Substitutions in a nanobody designed against RsfS

The target is RsfS, a bacterial ribosomal silencing factor that keeps the two ribosomal subunits from joining. The site combines a helical stretch near its C-terminus with neighbouring strands and loops, where aromatic and aliphatic side chains lie among several acidic ones. All structures and binding effects described here are predicted, and none is measured.

Target sequence: MQGKALQEFVIDKIDDLKGQDIVTIDVQGKSSITDFMIICTGTSTRHVTSIAEHVEQESRAAGLMPLGIEGKSAADWVVVDLGDVIVHVMQEESRQLYELEKLWG

Starting nanobody sequence: EVQLVESGGGLVQPGGSLTLSCAASGFTVSGTPMAWYRQAPGKKRELVAGVLPLDMGGYMDSVKGRFTISRDNAKNSVYLQMNSLRAEDTAVYYCAARYPPGDGGPTDYWGQGTLVTVSS

Numbering runs sequentially along each chain and follows no antibody scheme. At the start, the binder's CDR1 loop meets target W77 and Y98, CDR2 spans target I33, W77, L100 and W104, and CDR3 reaches target D76 and the helical stretch, which the framework also touches. Each mutant is made from and compared with the working design, meaning the best one so far.

A97Y, in CDR3, is predicted to be deleterious. The alanine only grazes target L97 and Y98, and with tyrosine the binder cannot be placed reliably on the target. There may be too little room here for an aromatic ring, and the alanine stays.

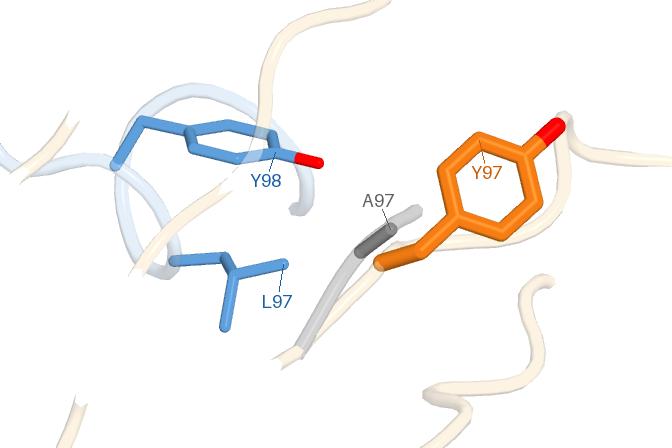
Binder A97Y beside target L97 and Y98, with the old side chain in gray, the new one in orange and target residues in blue. Throughout, dashed lines are the polar contacts of just the one model drawn; the text follows the consensus of the predictions, so the two can differ.

R98K, also in CDR3, underperforms in silico and is dropped. The arginine forms a salt bridge with target D76, lies against E93, S94 and Y98, and makes a hydrogen bond to S94 and a backbone one to Y98. Lysine keeps the charge but yields no dependable complex, which suggests that arginine's broad, flat guanidinium group matters too.

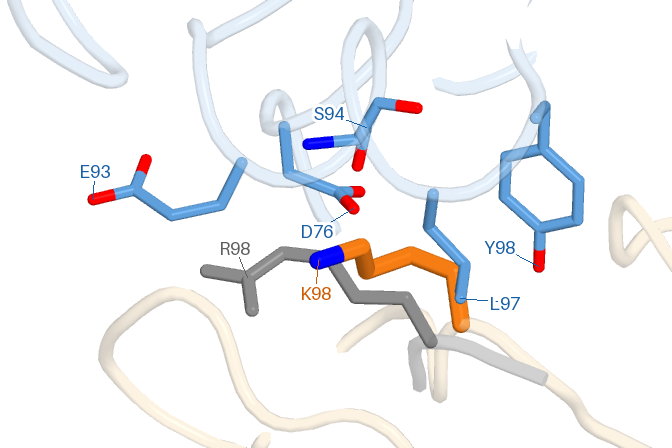
Binder R98K, laid onto the earlier design's pose, with target D76, E93, S94, L97 and Y98.

In CDR2, M56Y is predicted to be deleterious. Methionine rests against target I33 and W104, whereas the tyrosine mutant has no clear binding geometry. A rigid ring may fit poorly where a flexible chain can bend around its neighbours.

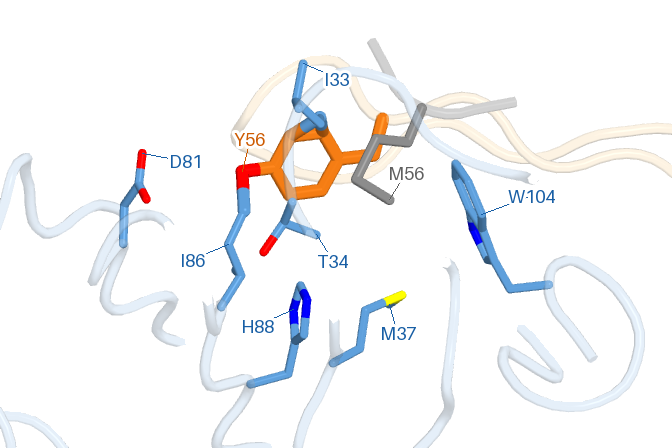
Binder M56Y with target I33, T34, M37, D81, I86, H88 and W104.

M56V, at the same position, underperforms in silico, and its placement is also uncertain. Valine is hydrophobic but short and branched, so it may not span target I33 and W104. Taken together, the two substitutions hint that methionine's reach and flexibility suit this spot, and it is retained.

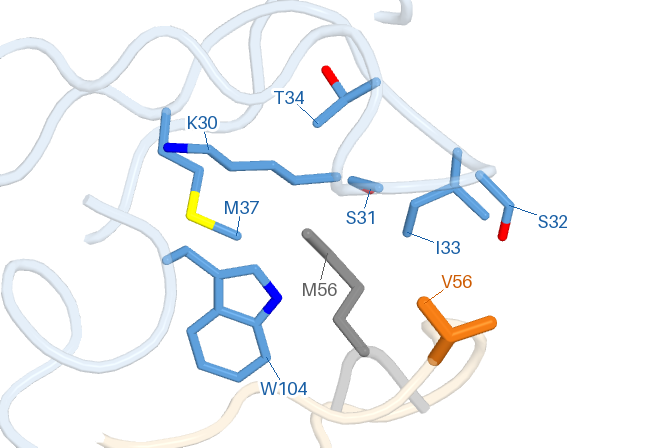
Binder M56V with target residues including I33, M37 and W104.

The CDR2 substitution G50Y is predicted to be deleterious and is set aside. Glycine makes only glancing contact with target L103, and the mutant gives no trustworthy model of the complex. A large side chain here plausibly crowds the interface.

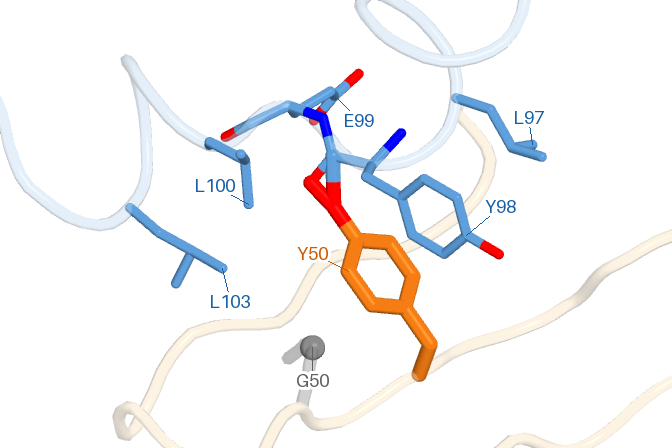
Binder G50Y with target L97, Y98, E99, L100 and L103.

L52F, in CDR2, outperforms the starting sequence in silico and becomes the working design. Leucine contacts target W77, L100 and W104; phenylalanine keeps these and adds Y98 and L103. Its larger, flat ring probably fills this hydrophobic patch more completely.

Other contacts shift as well. Binder L54 gains a backbone hydrogen bond to target E70, binder M56 reaches target H88, and binder P101 replaces P100 against target A74. Binder Y37 loses its packing against target L97, and binder Y59 its backbone hydrogen bond with target L103.

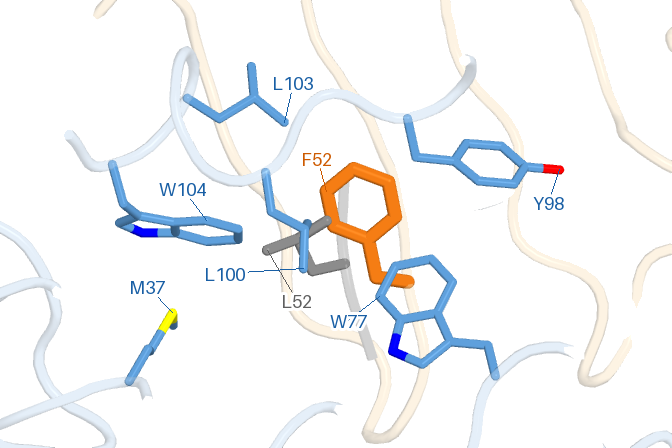
Binder L52F with target M37, W77, Y98, L100, L103 and W104.

D55G, further along CDR2, is predicted to be strongly deleterious and is discarded. The aspartate has no consistent partner on the target, so lost contacts do not explain why the mutant cannot be placed with confidence. Glycine may loosen a loop whose neighbouring side chains need to be held in position.

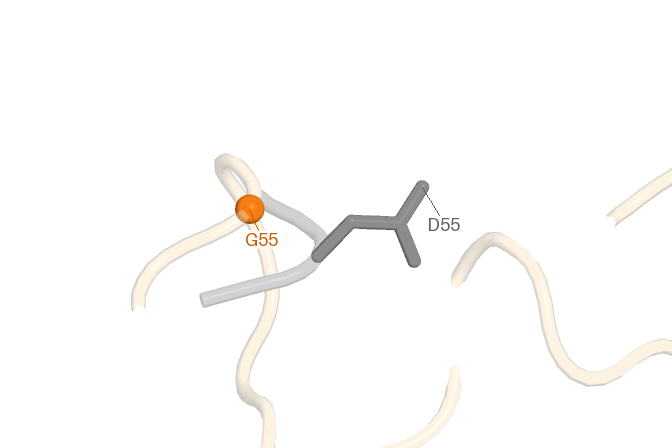
Binder D55G, with no target residue close enough to be drawn.

G57I, in the same loop, outperforms the working design by a wide margin in silico and is carried forward. Glycine and isoleucine both merely brush target W104, so the contacts leave the gain unexplained. One possibility is that a branched side chain restricts the backbone to a useful shape.

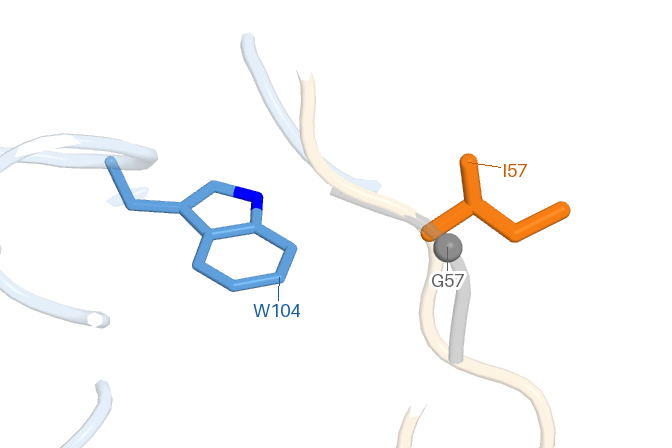
Binder G57I beside target W104.

At the adjacent position, G58L underperforms severely in silico, and glycine is kept. It sits at the edge of contact with target L103 and W104, and leucine leaves the binding mode unresolved. This position may lack room for a side chain, or need a backbone conformation that glycine adopts most easily.

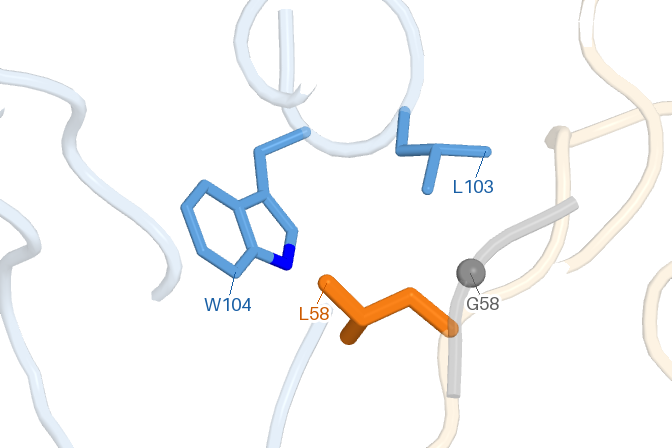
Binder G58L beside target L103 and W104.

In CDR1, P33D is predicted to be strongly deleterious and is not adopted. Proline lies against target W77 and Y98, with a backbone hydrogen bond to Y98, while aspartate gives no reliable complex. Burying a charge against these aromatic rings is probably costly, as may be the loss of proline's rigidity.

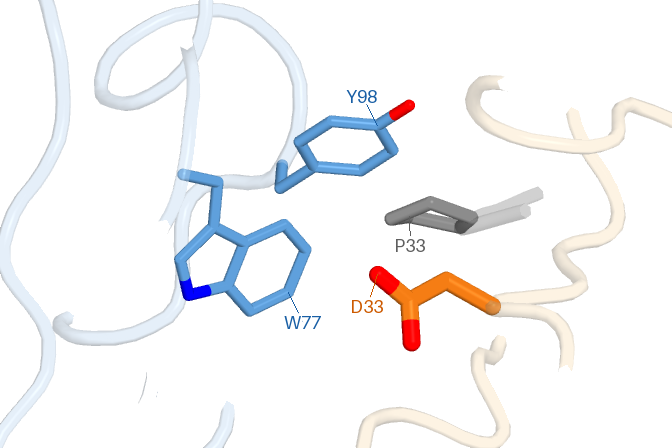
Binder P33D beside target W77 and Y98.

G105P, in CDR3, is predicted to be beneficial and joins L52F and G57I in the working design. Neither residue makes lasting contact with the target, so the effect seems indirect. Proline limits backbone motion and may hold the loop closer to its bound shape.

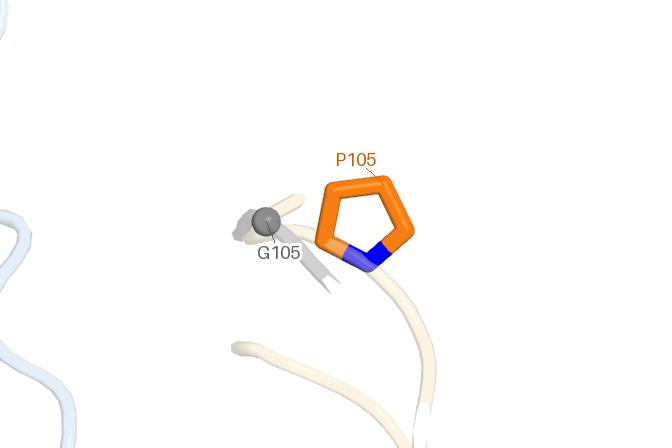
Binder G105P, with no target residue near enough to be shown.

F52S, in CDR2, greatly underperforms in silico, so phenylalanine remains. The ring contacts target W77, Y98, L100, L103 and W104, and with serine no convincing bound arrangement emerges. The order of preference here, phenylalanine over leucine and far over serine, is consistent with a need for ample hydrophobic surface.

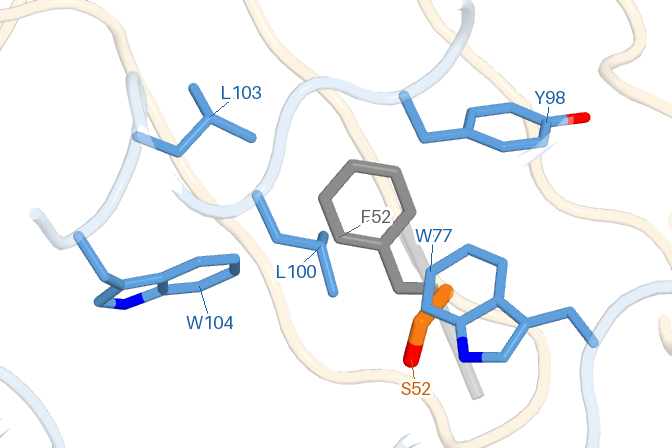
Binder F52S, laid onto the earlier design's pose, with target W77, Y98, L100, L103 and W104.

For L54G, also in CDR2, the predicted effect is strongly deleterious. In the working design, leucine nestles against target E70, V79, D81 and I86 and makes a backbone hydrogen bond to E70. Glycine preserves that bond but loses the packing. The bond alone is apparently insufficient, although added flexibility could also contribute, and leucine stays.

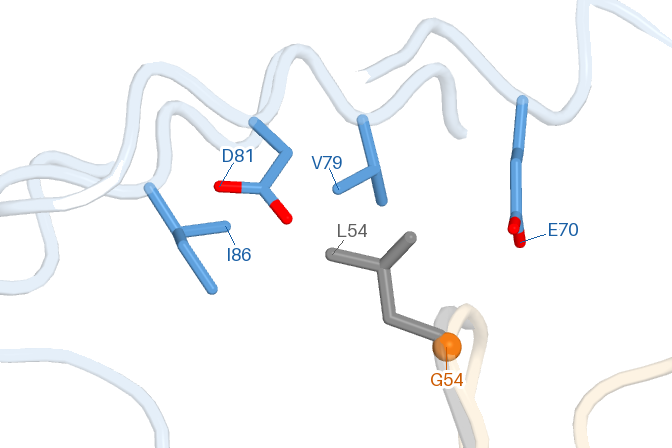
Binder L54G with target E70, V79, D81 and I86.

The CDR3 substitution D108S outperforms the working design in silico and is kept. Aspartate only skims target L97, and serine has no persistent target contact. The changes lie nearby: binder A96 and R98 now pack against target L97, while R98 gives up its hydrogen bond to target S94. A smaller, uncharged residue may let the loop settle more closely on the helix.

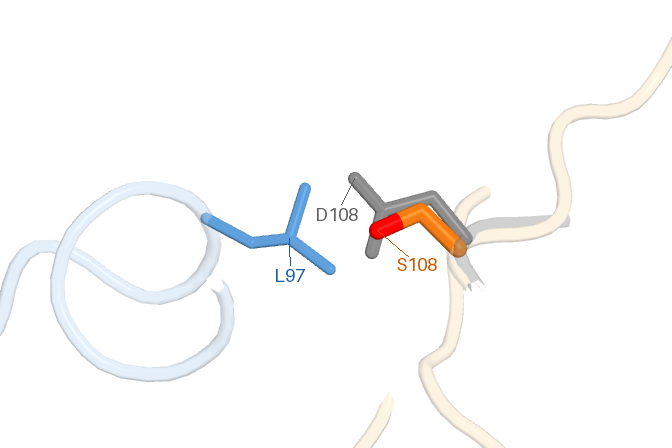
Binder D108S beside target L97.

P33N, in CDR1, underperforms by a large margin in silico and is rejected. Asparagine still touches target W77 and Y98, but the backbone hydrogen bond to Y98 disappears. Binder Y37 also loses its hydrogen bond to target E99, and binder F52 and A96 lose contact with target L100 and L97, respectively. New contacts from binder L47, M56 and R98 to target Y98, W104 and S94, in that order, seem not to compensate. Since asparagine is neutral, charge is unlikely to be the whole explanation for P33D, and proline's rigid, nonpolar ring probably matters in itself.

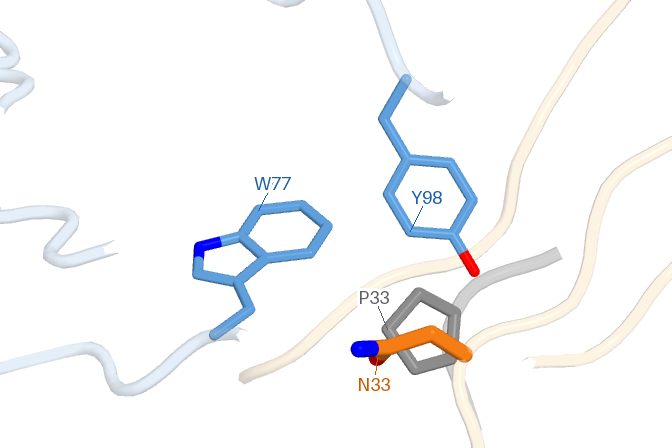
Binder P33N beside target W77 and Y98.

G58I, in CDR2, is predicted to be strongly deleterious. Where glycine lightly touches target L103 and W104, isoleucine leaves the complex poorly defined, as leucine does. Both results suggest that bulk is unwelcome here, though smaller side chains are untested.

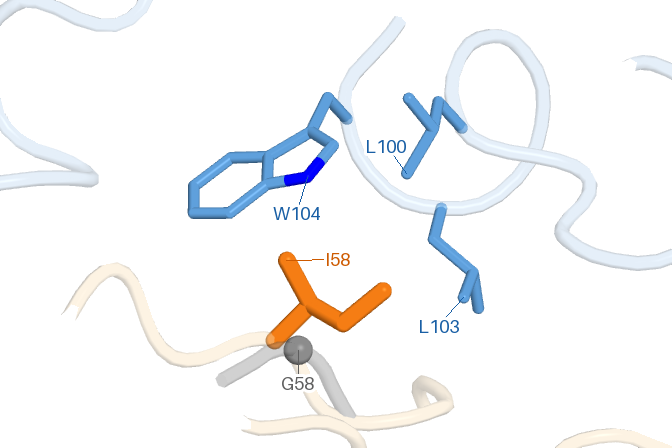
Binder G58I with target L100, L103 and W104.

The best design overall carries L52F, G57I, G105P and D108S. It far outperforms the starting nanobody in silico, and its interface is predicted with confidence.

Final nanobody sequence: EVQLVESGGGLVQPGGSLTLSCAASGFTVSGTPMAWYRQAPGKKRELVAGVFPLDMIGYMDSVKGRFTISRDNAKNSVYLQMNSLRAEDTAVYYCAARYPPGDGPPTSYWGQGTLVTVSS

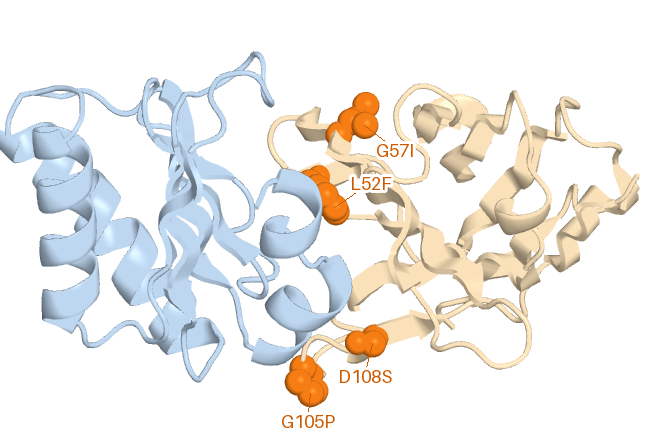
The final complex, with the target in pale blue, the binder in pale orange and the side chains that differ from the start as orange spheres.

The predictions favor a binder that covers the hydrophobic patch around target W77, Y98, L100, L103 and W104, using an aromatic ring at binder position 52 and proline at 33. Beside these, they favor leucine at 54 against target V79 and I86, flexible methionine at 56 against target I33 and H88, and arginine at 98 to pair with target D76. Framework residues Y37, L47, M60 and W110 of the binder complete the modelled contact along the helical stretch, although no mutant tests them.

At binder positions with little direct contact, the predictions prefer isoleucine at 57, proline at 105, serine at 108 and the original aspartate at 55, possibly because they shape the loops. They disfavor bulky side chains at 50, 58 and 97, polar replacements at 33 and 52, glycine at 54 or 55, tyrosine or valine at 56, and lysine in place of arginine at 98.